# Tuning a nanobody against Clostridium FliT

The starting design was a 126-residue nanobody that sat against a helical face of the flagellar protein FliT from Clostridium. Every structure described here was a computed model, and every binding outcome was a prediction drawn from those models rather than a measurement.

Target sequence, possibly one domain of the protein: MELKEYLYEYKGLTLDIMERANEDGNIEYLLIEREQILNKIKASNFEQSEFEMFCNELKLVELEKEVNLVIKKEIISSKNKMEKLKKVHSASMKYSAIGYVPSRFNKQM

Starting nanobody: QVQLVESGGALVQPGGSLRLSCAASGFGSNIAAMRWYRQAPGKEREWVAAILIKIDVTTYEDSVKGRFTISRDDARNTVYLQMNSLKPEDTAVYYCAARTWDDVLDDDYTGRYYHWGQGTQVTVSS

Predicted structure:
Amino acid sequence: MELKEYLYEYKGLTLDIMERANEDGNIEYLLIEREQILNKIKASNFEQSEFEMFCNELKLVELEKEVNLVIKKEIISSKNKMEKLKKVHSASMKYSAIGYVPSRFNKQM
Amino acid sequence: QVQLVESGGALVQPGGSLRLSCAASGFGSNIAAMRWYRQAPGKEREWVAAILIKIDVTTYEDSVKGRFTISRDDARNTVYLQMNSLKPEDTAVYYCAARTWDDVLDDDYTGRYYHWGQGTQVTVSS
Repeated sequence: MELKEYLYEYKGLTLDIMERANEDGNIEYLLIEREQILNKIKASNFEQSEFEMFCNELKLVELEKEVNLVIKKEIISSKNKMEKLKKVHSASMKYSAIGYVPSRFNKQM
Repeated sequence: QVQLVESGGALVQPGGSLRLSCAASGFGSNIAAMRWYRQAPGKEREWVAAILIKIDVTTYEDSVKGRFTISRDDARNTVYLQMNSLKPEDTAVYYCAARTWDDVLDDDYTGRYYHWGQGTQVTVSS
């Protein structure tokens, strides 16, 4: 599995969050799916330079800033979903897809 | 051009099983993700399950975990939802939706990347 494919899917899920937040506000499953992609990237130990190249190509830093505002707004506006969204959002922010660079992979390319 | 067709909806008794199909045509090998949603009478459409095809990840809504299984047949461009231990609260119209790689690569991401099927009715009643 190539890093580009993981990051394309991550971008797709991020766009899904933007759309669903505006439509029905049900975004928890999308945050969970994003977390699973981050875990696969972490386990694969891709090169930092490759990660940065695709993040720049996909404009993920800019998009991540936008979606974080949307996620925060959803947490505030949904009392019944607030605890679940906070837990899933905190896990995502801990790993920050944009800044994470696996160290183990650079020797096996 | 592109089309999603759900099938397999039926009337079943509680505890029964059904397998839904979502056949995709016109997409080629370009599908990135397929999702199942359902809508019960008088309720909003809700997400049920998903498969992220390239990375082979499946996810499920909490109330269906352990009872529903999503799978795919790449040769037929078809995704299945195996539904076991069905309950009356599973009664709904079930929809599939797909996202393509082209939608992710497009700089215009104004929300037109989901393609939807017409739905198939599942009724769980004694």

Residues are numbered sequentially along each chain, without an antibody numbering scheme.

The target face was rich in acidic side chains. Binder Arg35 in CDR1 formed salt bridges with its Asp16 and Glu33, while binder Arg99 in CDR3 paired with its Glu9 and Asp16. CDR2 covered a patch including target Tyr6, Leu13 and Ile37, CDR3 lay along target Tyr8 and Leu15, and the framework's Tyr37 and Trp47 met target Tyr29.

Each mutant was made from, and compared with, the best design so far: the incumbent.

## 1. Y109I

Tyr109 in CDR3 rested against target Leu15 and Leu63. With isoleucine there, predicted affinity was about the same, and the incumbent stayed. Ile109 kept only the Leu15 contact, suggesting that reaching Leu63 added little.

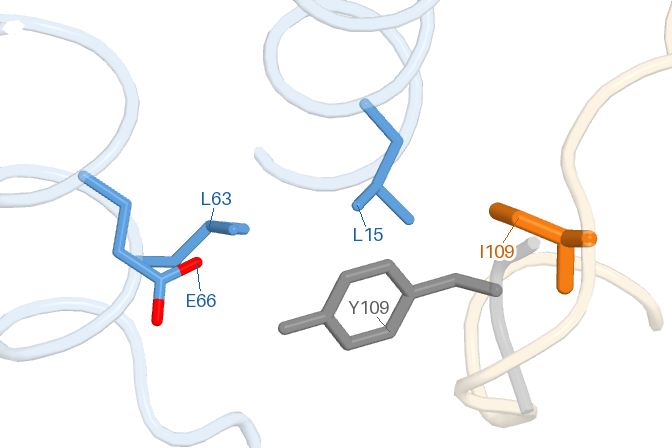
Y109I, with the old side chain in gray, the new one in orange, and target Leu15, Leu63 and Glu66 in blue. Throughout, dashed lines are the polar contacts of just the one model drawn; the description keeps to bonds found in a majority of the models.

## 2. A32H/A50R

Ala32 in CDR1 grazed target Glu9, and Ala50 in CDR2 grazed target Glu33. Replacing both was predicted to weaken binding. The mutant had no reliable pose. Larger side chains may have crowded the interface, though neither mutation was tested alone.

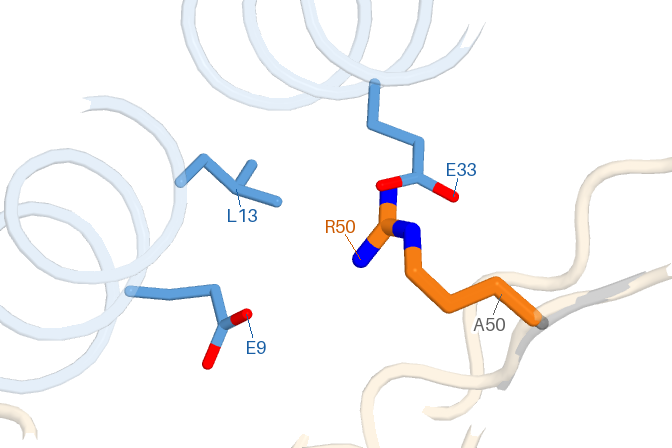
A50R laid onto the earlier design's pose, near target Glu9, Leu13 and Glu33.

## 3. R35S/Y114K

Binder Arg35 bridged target Asp16 and Glu33, while Tyr114 in CDR3 leaned on that same aspartate and hydrogen-bonded to it. Predicted affinity fell sharply, and the complex could not be modeled with confidence. Serine is short and neutral, so losing the salt bridges was a plausible contributor.

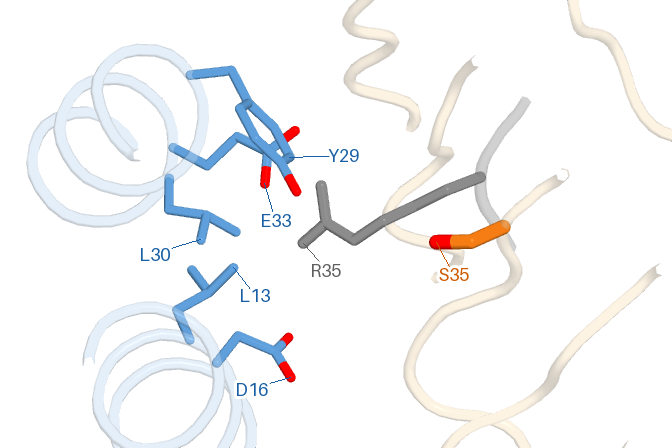
R35S among target Leu13, Asp16, Tyr29, Leu30 and Glu33.

## 4. Y114K

Here only binder Tyr114, a hydrogen-bond partner of target Asp16, changed. Lysine was expected to hurt, though less than the preceding pair. No dependable pose emerged. A positive charge apparently could not stand in for the tyrosine, and the milder loss implied that R35S had done damage of its own.

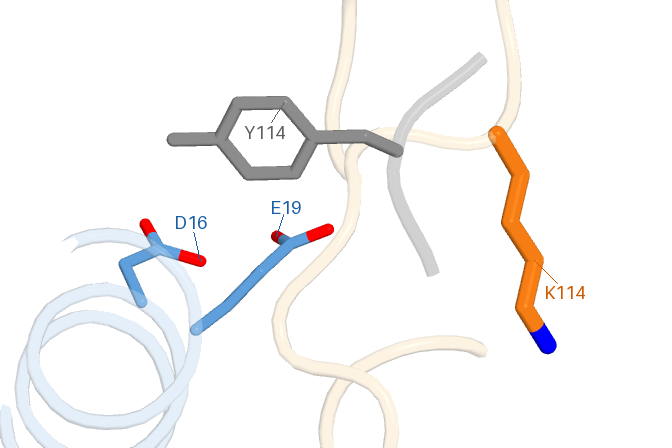
Y114K beside target Asp16 and Glu19.

## 5. R35V/V104T

This mutant replaced binder Arg35, the partner of target Asp16 and Glu33, along with CDR3's Val104, which touched target Tyr8 and Lys11. Predicted affinity was lower, and the binder's placement was uncertain. Valine cannot form salt bridges either, but the more polar threonine at 104 may have shared the blame.

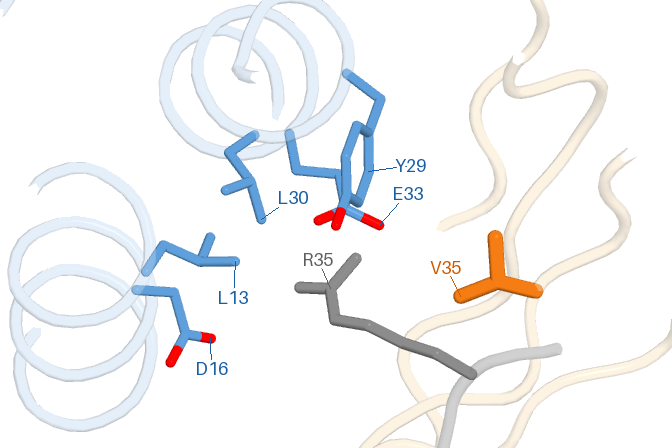
R35V with target Leu13, Asp16, Tyr29, Leu30 and Glu33.

## 6. L52W

Leu52 in CDR2 nestled among target Glu9, Leu13 and Glu33. Tryptophan was expected to reduce affinity. There was no trustworthy pose to inspect, but its double ring may have been too bulky for the space leucine occupied.

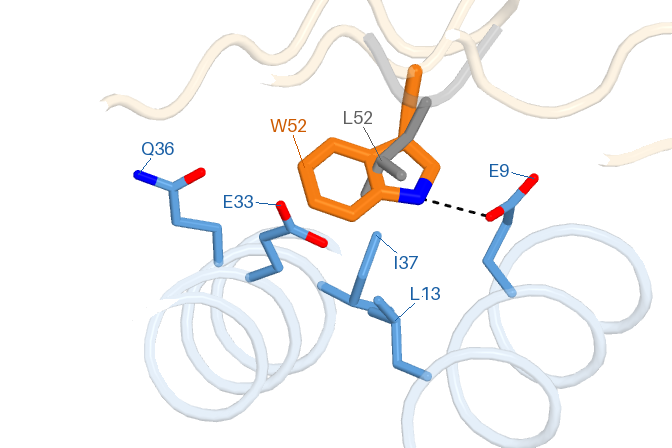
L52W near target Glu9, Leu13, Glu33, Gln36 and Ile37.

## 7. T59S/Y113H

Thr59 in CDR2 touched and hydrogen-bonded to target Glu33, while Tyr113 in CDR3 lay against target Leu15 and Glu19. Predicted affinity rose greatly, and this mutant became the incumbent.

Ser59 kept threonine's contacts with one methyl group fewer. His113 preserved the packing and added hydrogen bonds to target Asp16 and Glu19. Histidine's ring nitrogens can donate to carboxylates, making those bonds an attractive explanation, but the gain belonged to the pair.

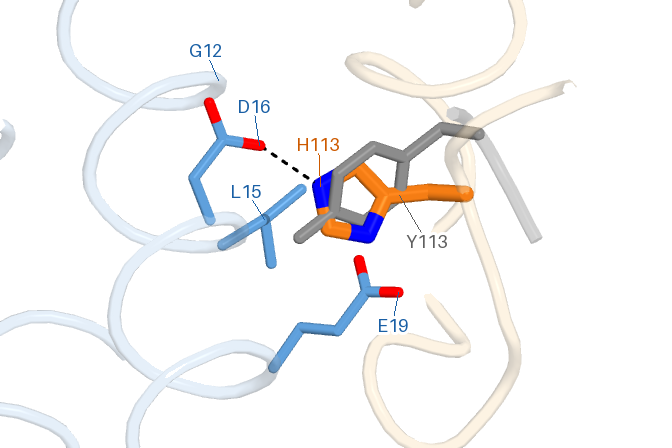
Y113H alongside target Gly12, Leu15, Asp16 and Glu19.

## 8. S59K

The binder's new Ser59, hydrogen-bonded to target Glu33, became lysine. Predicted affinity was far lower, with no convincing pose. Although the charges were complementary on paper, the long side chain probably did not fit where a short hydroxyl already reached the acid.

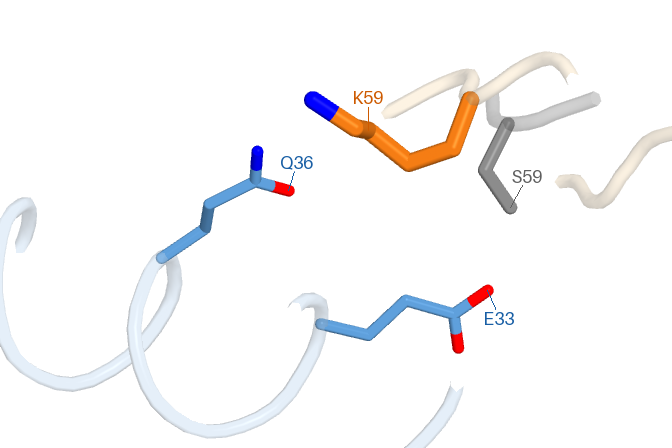
S59K next to target Glu33 and Gln36.

## 9. L52K/L105I

Binder Leu52 contacted target Glu9, Leu13 and Glu33, and Leu105 in CDR3 touched target Tyr8. Together the mutations were predicted to weaken binding.

Both positions kept their neighbors, and Lys52 even added a salt bridge to target Glu33, but binder Arg35 lost its packing against target Tyr29. Partly burying a charge may have cost more than the bridge returned, although L105I could also have contributed.

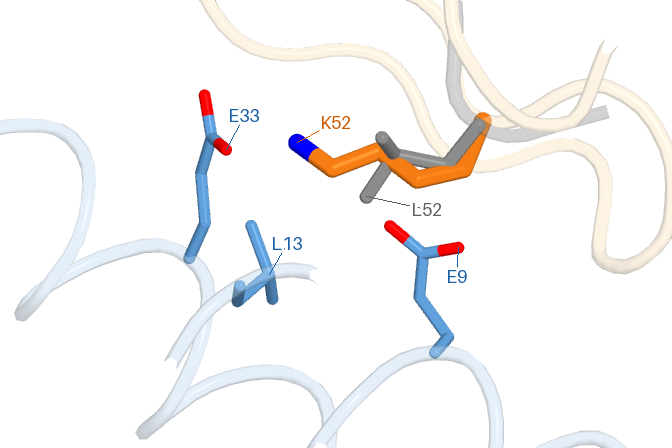
L52K among target Glu9, Leu13 and Glu33.

## 10. I55M

Ile55 in CDR2 sat against target Met1, Tyr6, Glu9 and Ile37. Methionine left predicted affinity essentially unchanged and was not kept. It held those contacts and also reached target Glu5, while binder Trp101 picked up target Glu9. One sizable hydrophobic side chain seemed to serve as well as the other.

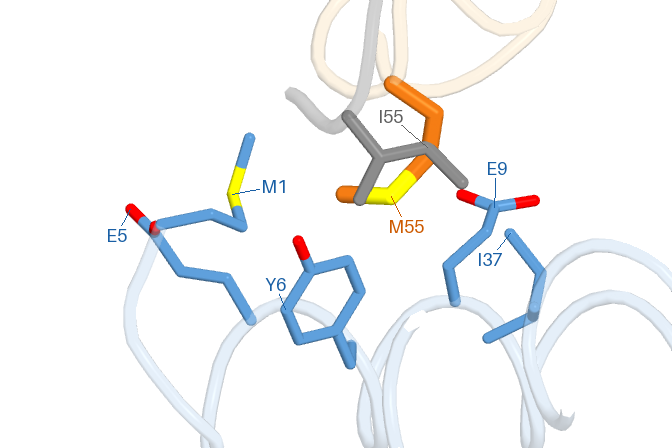
I55M against target Met1, Glu5, Tyr6, Glu9 and Ile37.

## 11. I55H/V104I

Binder Ile55, on that same patch, changed together with Val104, which touched target Tyr8, Lys11 and Gly12 and made a backbone hydrogen bond to Lys11. Predicted affinity fell.

His55 gained a hydrogen bond to the backbone of target Glu5, but Ile104 lost target Lys11 entirely, and packing changed around binder Arg35 and Leu52. Either a polar ring on a partly greasy patch or a disturbed CDR3 could have been responsible.

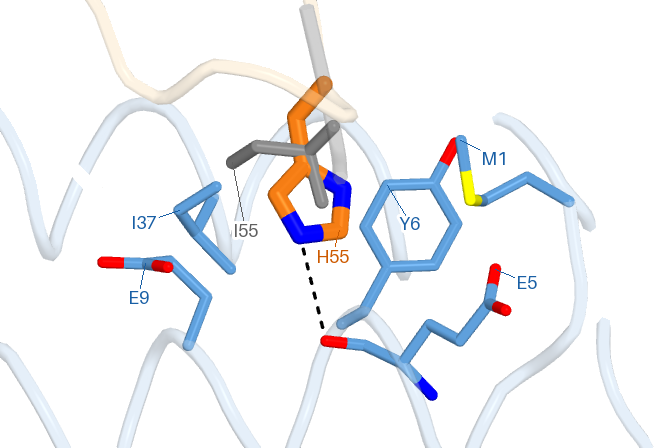
I55H with target Met1, Glu5, Tyr6, Glu9 and Ile37.

## 12. A32D

Binder Ala32 made only glancing contact with target Glu9. Aspartate was expected to enhance affinity, and the mutant became the incumbent.

The local chemistry did not explain this, since Asp32 put a negative charge near that glutamate. The pose shifted, however: binder Trp47, Ala50 and Leu52 gained contacts with target Ile32, Glu33 and Ile37, respectively. Meanwhile, binder Tyr37 lost its hydrogen bond to target Tyr29, and Leu52 left target Glu9 and Glu33. The new seating may have been better overall.

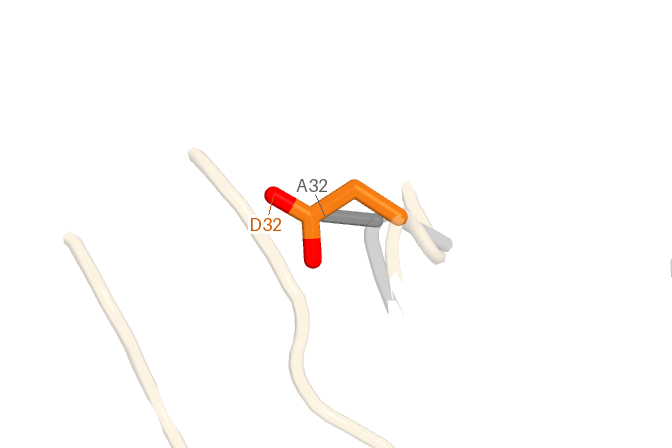
A32D, with the old binder laid onto the new pose and no target residue close enough to be drawn.

## 13. D106N/Y114N

In CDR3, Asp106 had no persistent target contact, and Tyr114 hydrogen-bonded to target Asp16. Two asparagines were expected neither to help nor to hurt, so the incumbent stood.

Asn114 kept the bond and added side-chain and backbone hydrogen bonds to target Glu19, while Asn106 brushed target Leu15. Other CDR3 contacts formed, but binder Arg112 lost its salt bridge to target Glu19. The gains and the loss may have canceled.

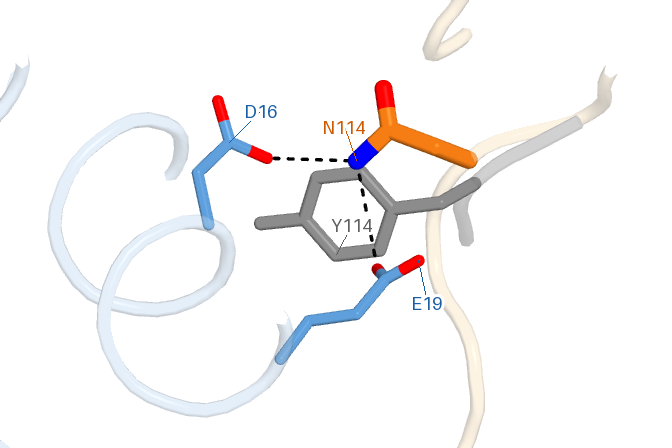
Y114N near target Asp16 and Glu19, with the old binder laid onto the new pose.

## 14. R99Y/R112H

Both of these CDR3 arginines made salt bridges, Arg99 to target Glu9 and Asp16, and Arg112 to target Asp16 and Glu19. Replacing them was expected to reduce affinity.

Tyr99 still touched and hydrogen-bonded to target Asp16, which His112 scarcely reached. Binder Trp101 gained packing against target Gly12 and Leu13, but that apparently could not make up for the lost charge pairing.

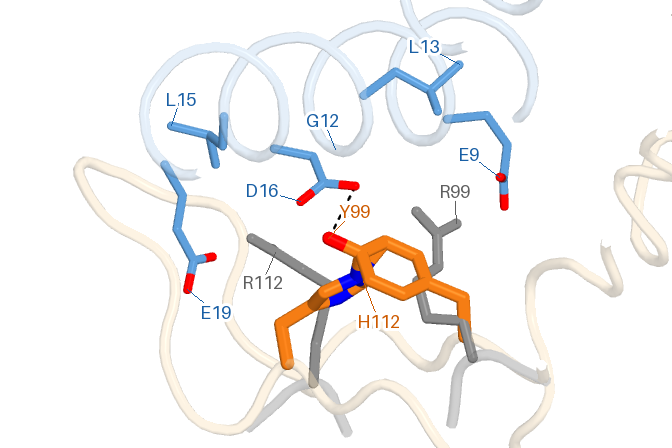
R99Y and R112H facing target Glu9, Gly12, Leu13, Leu15, Asp16 and Glu19.

## 15. I55V/S59M

Binder Ile55 covered target Met1, Glu5, Tyr6, Glu9 and Ile37, while binder Ser59 rested on target Glu33. Predicted affinity fell steeply, and no pose was reliable. Methionine, like lysine, may have been too long for position 59, though trimming residue 55 could also have cost packing.

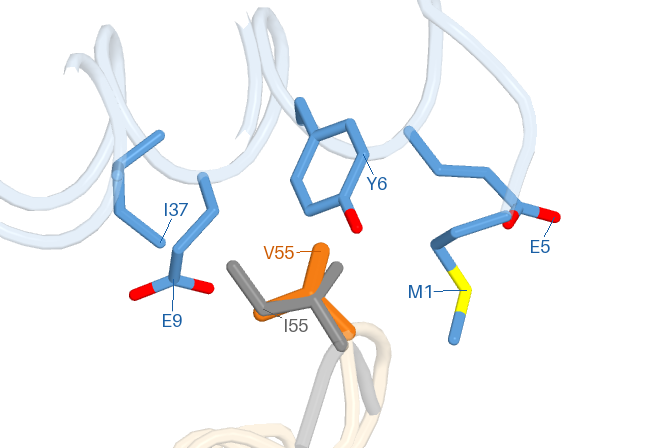
I55V beside target Met1, Glu5, Tyr6, Glu9 and Ile37.

## 16. S59T/Y109D

Binder Ser59, against target Glu33, returned to threonine, and binder Tyr109, against target Leu15, became aspartate. The pair was predicted to weaken binding severely.

Thr59 touched target Glu33 and Gln36, and binder Leu52 regained target Glu9 and Glu33, but Asp109 found no lasting partner. Unlike isoleucine earlier, aspartate offered little hydrophobic surface to a leucine. That may have mattered, as may threonine's extra methyl group.

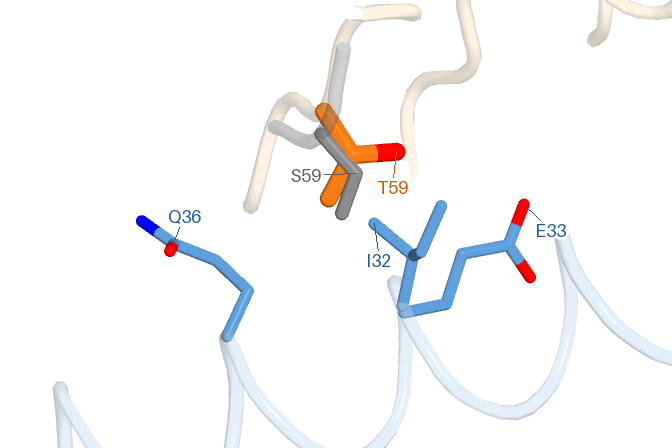
S59T near target Ile32, Glu33 and Gln36.

## 17. A33L/D103P

Neither Ala33 in CDR1 nor Asp103 in CDR3 touched the target consistently. With both replaced, predicted affinity was higher, and the mutant took over as incumbent.

Pro103 settled against target Tyr8, and Leu33 just reached target Leu13. Binder Asp32 and Leu52 also gained contact with target Glu9, as did binder Trp47 with target Glu33. Proline packs well against aromatic rings and may have stiffened the loop, but its effect could not be separated from leucine's.

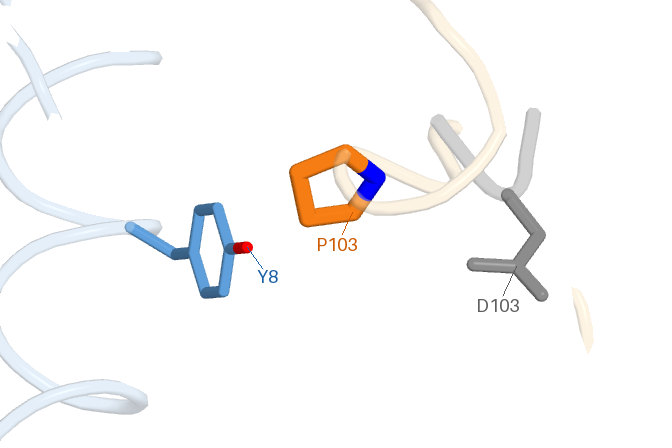
D103P beside target Tyr8, with the old binder laid onto the new pose.

## What this target wants from a binder

The best design carried A32D/A33L/T59S/D103P/Y113H. Its predicted affinity was far higher than the starting design's, and its interface was modeled with confidence.

Final nanobody: QVQLVESGGALVQPGGSLRLSCAASGFGSNIDLMRWYRQAPGKEREWVAAILIKIDVTSYEDSVKGRFTISRDDARNTVYLQMNSLKPEDTAVYYCAARTWDPVLDDDYTGRHYHWGQGTQVTVSS

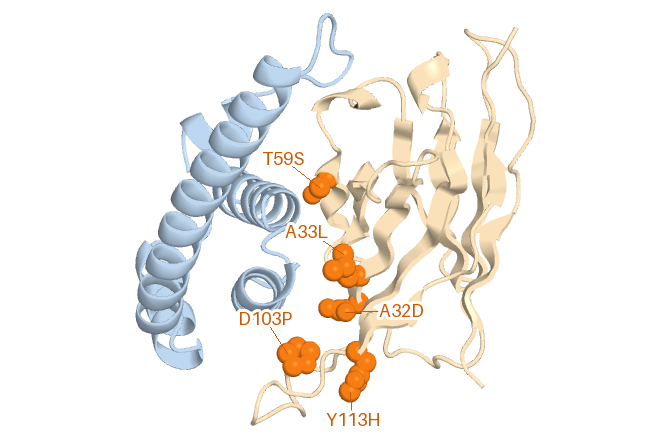
The whole final complex, with the target in pale blue, the binder in pale orange, and side chains that differ from the start as orange spheres.

The predictions favored arginines facing the target's acids. In the final model, binder Arg35 paired with target Glu33, Arg99 with target Glu9 and Asp16, and Arg112 with target Asp16 and Glu19. Binder position 114 suited a neutral hydrogen-bond donor, either tyrosine or, in a double mutant, asparagine. His113 arrived with the largest gain, although it was no longer among the binder's steady contacts at the end.

Around those charges, the models favored hydrophobic packing: leucine at binder position 52, isoleucine or methionine at 55, and tyrosine or isoleucine at 109. Binder Trp101, Pro103 and Val104 gathered around target Tyr8, while binder Trp47 covered target Tyr29 and Ile32. A small serine appeared to suit binder position 59, and aspartate was preferred to alanine at binder position 32, perhaps through the change in pose.

The predictions argued against removing the arginines, putting tryptophan at 52 or a long side chain at 59, and assuming that any positive charge suits an acidic face. Every mutant with lysine at binder position 52, 59 or 114 had lower predicted affinity.